# Fitting a helical minibinder to a TetR-family regulator

A protein surface that mixes greasy and charged side chains poses a chemical problem. A binder must cover the hydrophobic groups without stranding nearby charges, which give up water at a cost unless they find new partners. The target here, a TetR-family transcriptional regulator from Flavobacteriaceae, offered such a surface, built mostly from helices.

Target sequence: MITQSKFEKRLLILETATKLFVERGFHATPTSAITKEAGMSAGILFHYFKTKDDLIVQLYVDLKMEFTGSVLKDVDTLKAGISKLRLIWLNSWKWGLENPLKFDFLRQADNSIYSEKIKSHPDIVEKYAWFCNYIETYKQERFVKNTDTIFIMNMMFGMIVAMVNQLRCKPELKTDTLFLEQAWEMFYNSLKP

Starting minibinder, 63 residues: SIKEIVDEFMELVKKYEDDDDDDDDETEEELISLMRRMNFFSAAGNVAGAKKVLKKLKEVLAS

Predicted starting complex, target first:
């Protein structure tokens, strides 16, 4: 049996926390429930996370890095801006379907009192600025509306959430080529100039 | 090549953990930041980015 490293223990705490926070909500999930479920002491948890708030913020940052990486998979191998947007759309909702607990955690945290602490985290600030610059390029090339970049990003994410929710309610739509084409067209029509 | 870079990264992290029982908070924070960046580049399939993160890990562990 392989001995667990400090980082493997950190990941187990975070995986356990993801599940419990999604199932019970932030308020109803004390850190003691997380340590009990993970089979760890409170002292081990405090080694990695000074507070419950710190745990929530660090978990969000880890999951957001995974999400944004997955969203951009293979995007830079494509030539045209519209096909890049289509791949971003596809990667985004596929990740949400494949990772329901992680996706639900990110949504809950975005809509919580933690959202401002999350937005100020250096790793989040860096990725947000990068994505804003990416959208600005599309506006300059006239693939996307010339309107407020933050609003564009909020609309994109809102539509990704709606798509994930629809496909979870009606899983047969995942192979319905007409529905998938219509959903893409609605997404891009909302963004195109 | 992404797999090889990630495997080397994880081996170096494990060696560091085995050799140091009194890790300081600043080094652990930097290792966590590097792991997040590796997770991002690996998920994106970005070989150049992953190589830069591996290089930075080596610099951190050498100091």
């Amino acid at each position: 049996m392989i001995t667990q490293s400090k980082f493997e223990k950190r990941l187990l705490i975070l995986e356990t926390a993801t599940k419990l926070f999604v199932e019970r909500g932030f308020h109803a999930t004390p850190t003691s429930a997380i340590t009990k479920e993970a089979g760890m002491s409170a002292g081990i948890l405090f080694h990695y996370f000074k507070t419950k708030d710190d745990l929530i913020v660090q978990l969000y940052v880890d999951l957001k890095m995974e999400f944004t990486g997955s969203v951009l998979k293979d995007v830079d191998t494509l030539k045209a801006g519209i096909s890049k947007l289509r791949l971003i759309w596809l990667n985004s909702w596929k990740w949400g379907l494949e990772n329901p607990l992680k996706f639900d955690f990110l949504r809950q945290a975005d809509n919580s009192i933690y959202s401002e602490k999350i937005k100020s985290h250096p790793d989040i600030v860096e990725k947000y600025a990068w994505f804003c610059n990416y959208i600005e390029t599309y506006k300059q090339e006239r693939f996307v509306k010339n309107t407020d970049t933050i609003f564009i990003m909020n609309m994109m994410f809102g539509m990704i959430v709606a798509m994930v929710n629809q496909l979870r309610c009606k899983p047969e739509l995942k192979t319905d080529t007409l529905f998938l084409e219509q959903a893409w067209e609605m997404f891009y029509n909302s963004l195109k100039p | 090549s992404i797999k090889e870079i990630v495997d080397e990264f994880m081996e170096l992290v494990k060696k560091y953990e085995d050799d140091d029982d009194d890790d300081d908070d600043e080094t652990e924070e930097e290792l966590i930041s590097l792991m997040r960046r590796m997770n991002f580049f690996s998920a994106a399939g970005n070989v150049a980015g992953a190589k830069k993160v591996l290089k930075k890990l080596k610099e951190v562990l050498a100091s």

All structures and outcomes below were computed, and none was measured. At the start, the binder's first helix placed Glu17 against target Ser5, Lys6 and Phe7. Its second helix ran from target Lys6 and Arg10, past Asp62 and Met65, to Gly69 and Leu72. Each mutant was made from the best design so far, called the baseline, and compared with it.

## 1. T27L and A43N

When T27L and A43N were introduced, the predicted verdict for binding was improvement. Both lay in the binder's second helix. Position 27 made no steady target contact as threonine or leucine, while Asn43 rested on target Gly69 as alanine had. These contacts did not explain the gain, and neither mutation could be credited alone. The pair entered the baseline.

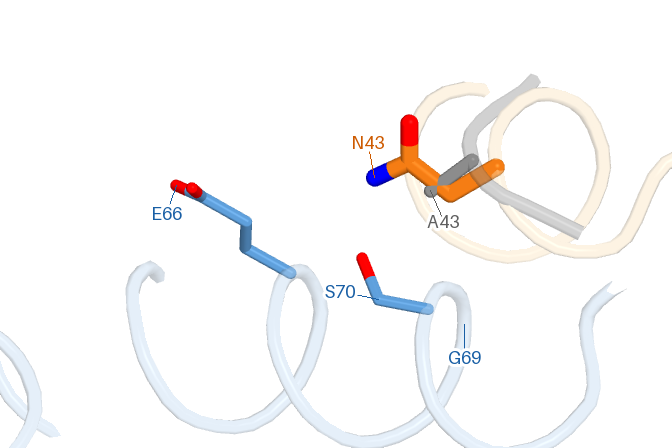
A43N beside target Glu66, Gly69 and Ser70, with the old side chain gray, the new one orange and target residues blue. These views use one predicted model apiece and draw its polar contacts as dashes; a bond that most other predictions lack is treated as absent in the text.

## 2. D22N, D25N and R36Q

With D22N, D25N and R36Q, predicted binding came out far weaker than for the baseline. In the binder, loop residue Asp22 had only grazed target Lys6, and Asp25 had no steady contact. Arg36, in the second helix, had packed on target Val61 and Met65 and formed salt bridges with Asp62 and Asp123. Neutral glutamine cannot form these, a plausible cause, although the mutant gave no reliable pose to inspect.

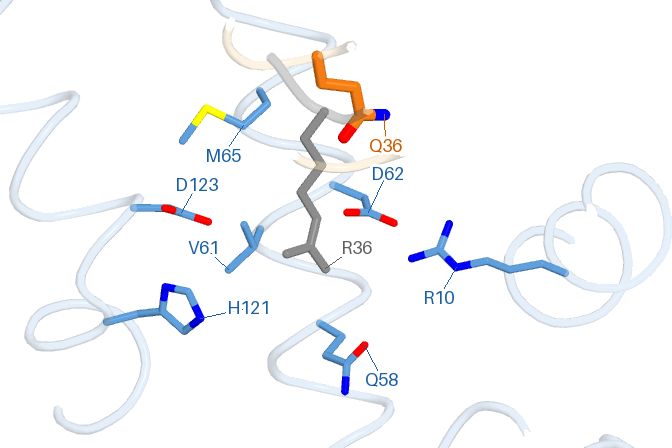
R36Q among target Arg10, Val61, Asp62, Met65 and Asp123.

## 3. F40I and F41L

Once the binder took on F40I and F41L, its modelled engagement with the target was severely impaired. Binder Phe40 had lain against target Thr68, Gly69, Leu72, Lys127 and Trp130, and its neighbor Phe41 against Trp130. The mutant could not be placed with confidence. Both replacements were hydrophobic, suggesting that size or flatness mattered at one or both positions.

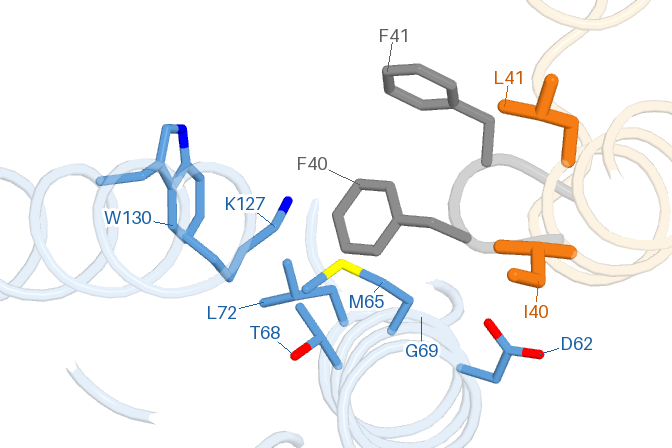
F40I and F41L near target Thr68, Gly69, Leu72, Lys127 and Trp130.

## 4. L31T and N39H

With L31T and N39H included, the binder was expected to underperform the baseline. Binder Leu31 had packed on target Phe7, but the smaller, more polar threonine made no steady contact. Binder Glu17 and Ile32 also lost their packing on that ring. His39 only brushed target Glu66, where asparagine had brushed both Asp62 and Glu66. Poorer coverage of Phe7 was a possible cause, though the mutations were not separated.

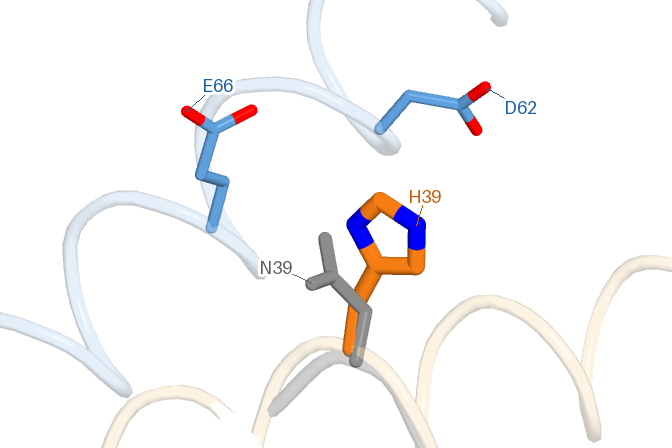
N39H beside target Asp62 and Glu66.

## 5. E28F

When E28F was introduced, the computed verdict was essentially no change. Glu28, early in the binder's second helix, had packed on target Lys6 and formed a salt bridge with it. Phenylalanine gave up the bridge but packed on Lys6, Phe7, Arg10 and Tyr48. Broader packing may have roughly repaid the lost charge pair. The baseline kept glutamate.

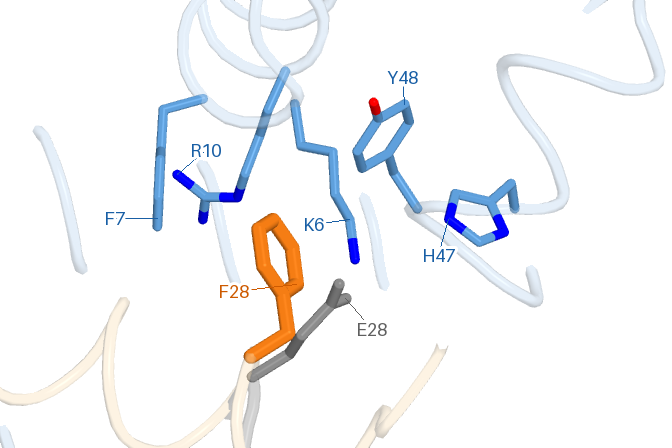
E28F among target Lys6, Phe7, Arg10, His47 and Tyr48.

## 6. K14M and F40R

With K14M and F40R, predicted binding fell far below the baseline, and no trustworthy pose emerged. Lys14, in the binder's first helix, had scarcely reached target Ile2, so suspicion fell mainly on position 40. Arginine would bring a flexible, charged group to the largely nonpolar surface that the ring had covered, close to the like charge of target Lys127.

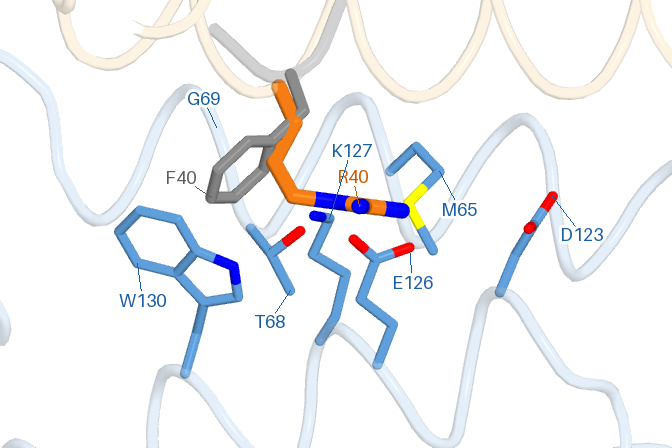
F40R, laid onto the earlier design's pose, near target Met65, Thr68, Gly69, Lys127 and Trp130.

## 7. R36N

Once the binder took on R36N, its predicted engagement was greatly impaired. Asn36 hydrogen-bonded to target Asp62 and packed on Asp62 and Met65, but the salt bridges and the contact with Val61 were gone. Even relief from the like charge of target Arg10 did not compensate. This single mutation tied the loss to position 36, where a short, neutral amide apparently could not replace arginine.

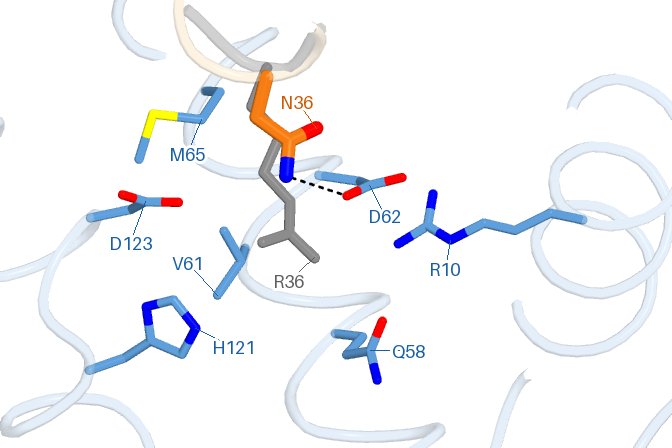
R36N among target Arg10, Val61, Asp62, Met65 and Asp123.

## 8. R36K

Carrying R36K, the binder was expected to trail the baseline by a wide margin. Lysine preserved the positive charge, yet the complex had no dependable pose. Arginine reaches farther, and its flat guanidinium group can donate hydrogen bonds in several directions. That geometry, along with charge, was probably what let it engage target Asp62 and Asp123 together.

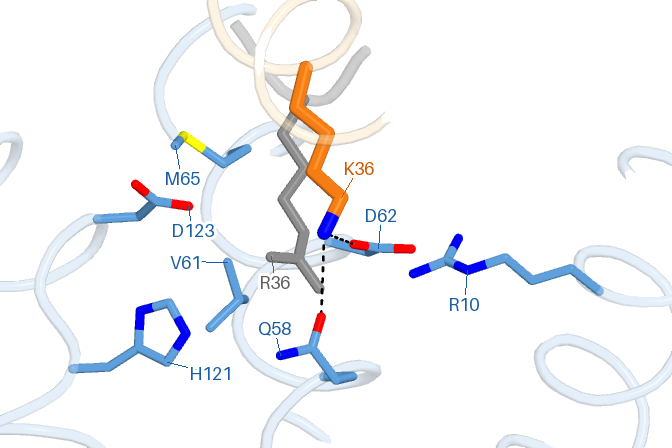
R36K with target Arg10, Val61, Asp62, Met65 and Asp123.

## 9. Y16H, R36K and A44N

When Y16H, R36K and A44N were introduced, the predicted verdict was severe impairment, with the pose left uncertain. Binder Tyr16 had made no steady contact. Binder Ala44 had packed on target Gly69 and Leu72, close enough for a backbone-to-backbone hydrogen bond with Gly69. Asparagine might have crowded that spot, but R36K alone had already caused a large loss, so little could be learned about its companions.

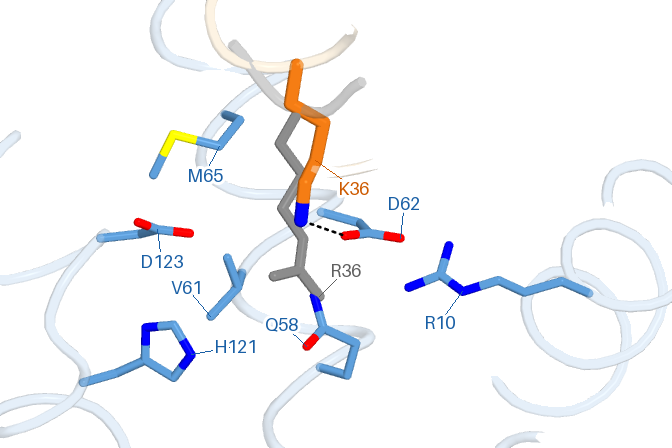
R36K, one of this mutant's changes, near target Asp62, Met65 and Asp123.

## 10. M35Y

With M35Y, modelled binding came out stronger than for the baseline. Met35, in the binder's second helix, had packed on target Phe7, and tyrosine covered both Phe7 and Leu11. A broad, rigid ring plausibly suited this hydrophobic patch better.

The surroundings shifted too. Binder Met10 gained packing on target Phe7, while binder Glu17 and Leu31 lost theirs. Binder Glu28 traded its salt bridge to target Lys6 for a hydrogen bond to His47, and binder Asn43 gained packing on target Glu66. Tyr35 joined the baseline.

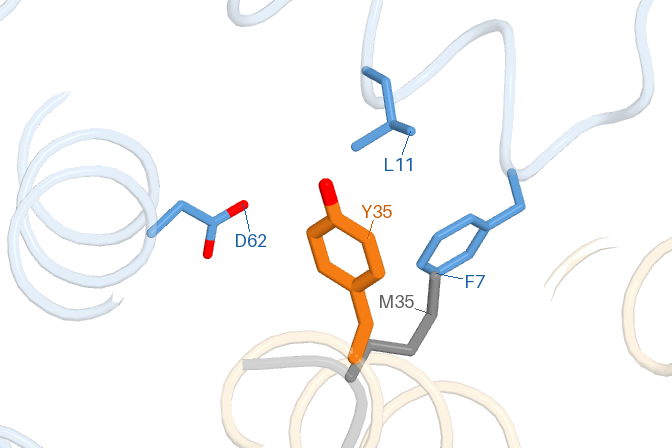
M35Y beside target Phe7, Leu11 and Asp62.

## 11. V13A, R36P and N39D

Once the binder took on V13A, R36P and N39D, its predicted engagement was badly impaired, and no convincing pose remained. Each mutation carried a possible cost. Alanine shortened a first-helix side chain that had packed on target Phe7. Proline removed the salt bridges of binder Arg36 and tends to break helices. Aspartate added negative charge where binder Asn39 had hydrogen-bonded to the backbone of target Asp62 and packed on Glu66.

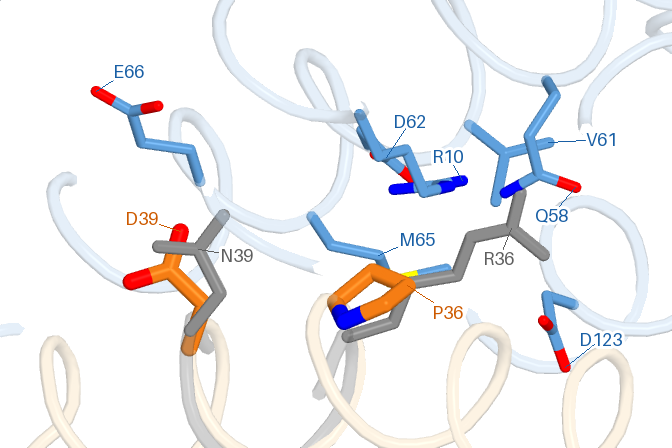
R36P and N39D near target Asp62, Met65, Glu66 and Asp123.

## 12. N43L

With N43L included, the binder was expected to underperform the baseline. By this stage, binder Asn43 packed on target Glu66 and Gly69 and hydrogen-bonded to Ser70. Leucine, similar in size, kept the packing but could not make the bond, and binder Met10 also lost its packing on target Phe7. The comparison suggested that position 43 benefited from a polar tip.

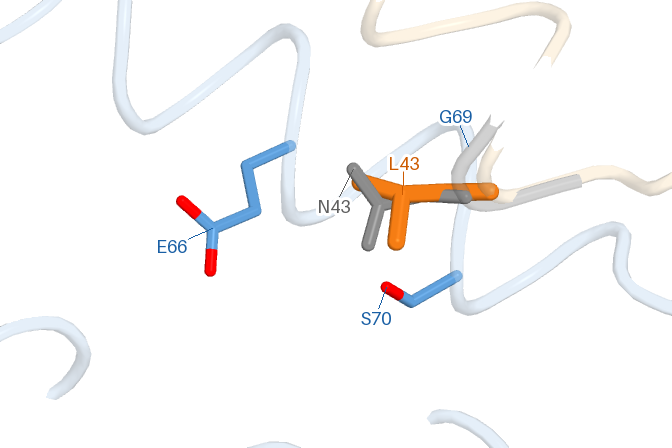
N43L beside target Glu66, Gly69 and Ser70.

## 13. I32V

When I32V was introduced, the computed verdict was little or no change. Isoleucine and valine both packed on target Arg10 from the binder's second helix. The two share a branched, nonpolar shape, and the extra carbon of isoleucine seemed to add little. The baseline retained Ile32.

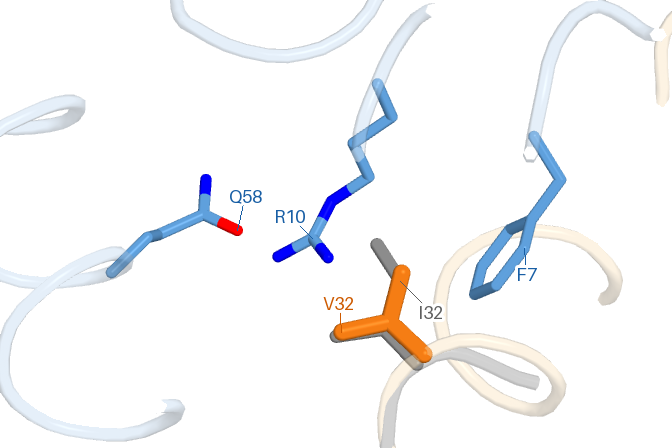
I32V near target Phe7, Arg10 and Gln58.

## 14. Y35I and F40Y

With Y35I and F40Y, predicted binding came out much weaker than for the baseline. Binder Ile35 still touched target Phe7 but no longer reached Leu11. Binder Tyr40 gained target Met65 and lost Leu72, perhaps because its hydroxyl shifted the ring.

Binder Glu17 and Leu31 regained packing on target Phe7, and binder Glu28 its bridge to target Lys6. However, binder Met10 left Phe7, and binder Asn43 lost its contacts with target Glu66 and Ser70. Either mutation, or both, could have driven the decline.

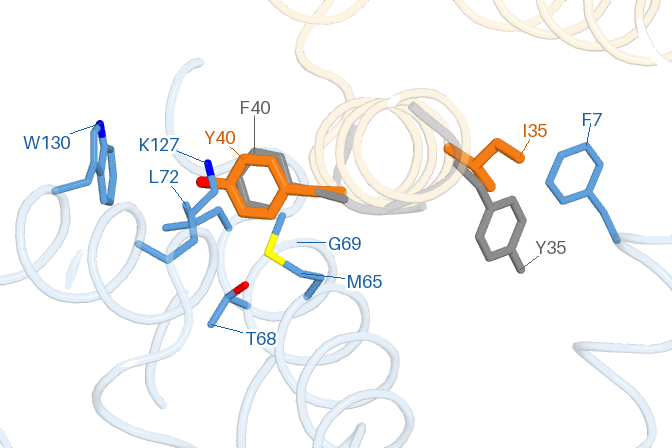
Y35I and F40Y with target Phe7, Met65, Thr68, Gly69, Leu72 and Lys127.

## 15. K14N, E17V and F40E

Once the binder took on K14N, E17V and F40E, its modelled engagement was sharply impaired. Binder Asn14 gained a hydrogen bond to target Ser5 and packed on Ser5 and Glu8. Binder Val17 still touched target Lys6 but lacked glutamate's hydrogen bonds to Ser5 and the backbone of Lys6 and Phe7. Binder Glu40 formed a salt bridge with target Lys127 but gave up the ring's packing, and binder Asn43 lost its bond to target Ser70. The new polar contacts apparently could not offset these losses.

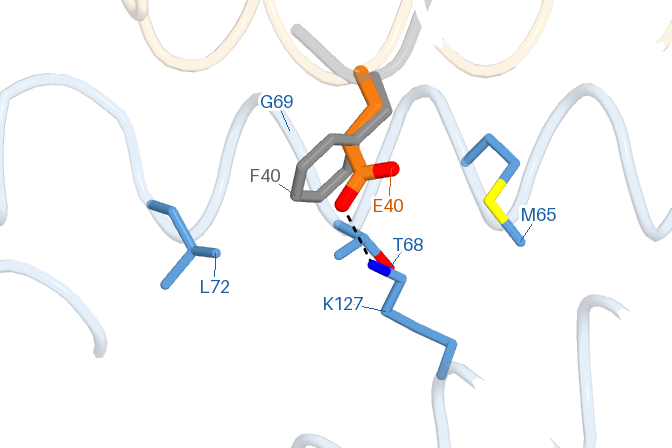
F40E near target Thr68, Gly69, Leu72 and Lys127.

## 16. N39H, F40Y and A44H

Carrying N39H, F40Y and A44H, the binder was expected to fall far short of the baseline, and its placement was unresolved. All three enlarged second-helix side chains facing the target stretch from Asp62 to Leu72. Crowding was a reasonable guess, especially where binder Ala44 had closely approached target Gly69. The other two mutations had each appeared in a weaker mutant, but never alone.

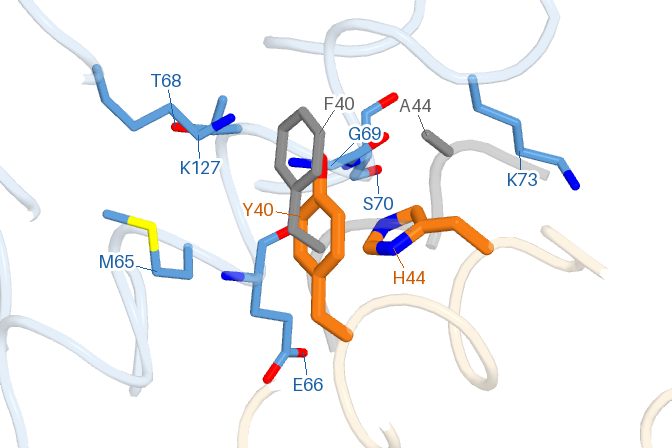
F40Y and A44H near target Met65, Glu66, Thr68, Gly69 and Ser70.

## 17. E28F, L31I and N39V

When E28F, L31I and N39V were introduced, the predicted verdict was improvement. Binder Phe28 exchanged a hydrogen bond to target His47 for packing on Lys6, Phe7, Arg10 and Tyr48. Binder Ile31 packed on target Phe7, which leucine had by then only skimmed. Binder Val39 gave up a hydrogen bond to the backbone of target Asp62 and packed on Met65 and Glu66. Nearby, binder Asn43 now hydrogen-bonded to the Glu66 backbone.

Fuller nonpolar coverage may have explained the gain. E28F alone had been neutral on an earlier baseline, and no single mutation could be credited here. All three were kept.

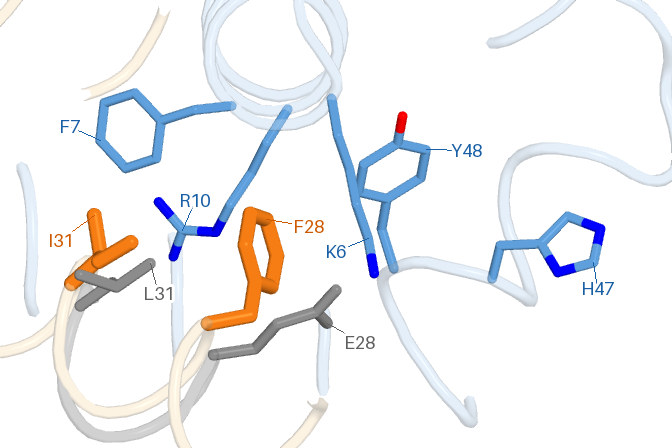
E28F and L31I among target Lys6, Phe7, Arg10, His47 and Tyr48.

## The final design and what this target wants

The last mutant was the best overall, with a confidently modelled interface and predicted binding far stronger than at the start. It carried T27L, E28F, L31I, M35Y, N39V and A43N.

Final sequence: SIKEIVDEFMELVKKYEDDDDDDDDELFEEIISLYRRMVFFSNAGNVAGAKKVLKKLKEVLAS

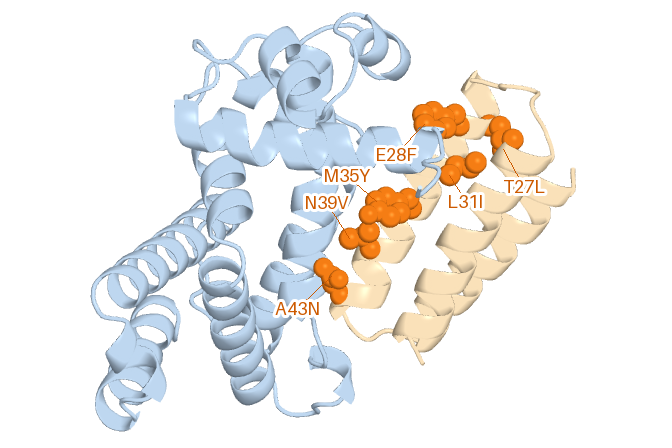
The final complex, with the target pale blue, the binder pale orange and side chains that differ from the start as orange spheres.

The predictions favored arginine at binder position 36, bridging target Asp62 and Asp123; neither asparagine nor lysine could stand in. They also favored phenylalanine at 40, against target Thr68, Gly69, Leu72 and Lys127. Every mutant that replaced it fared far worse, although each carried other changes.

Around target Phe7, the predictions favored hydrophobic cover from binder Met10, Val13, Phe28, Ile31 and Tyr35. The evidence was clearest for Tyr35, which also reached target Leu11. Position 32 accepted isoleucine or valine, and valine at 39 was part of the best combination. Polar side chains had their place too: binder Asn43 hydrogen-bonded to target Ser70, and binder Glu17 to target Ser5 and the adjoining backbone.

The predictions argued against replacing Arg36 or putting leucine at 43. More tentatively, they discouraged charge at 40, a small polar residue at 31, and anything bulkier than alanine at 44, where the binder's backbone met the target's at Gly69.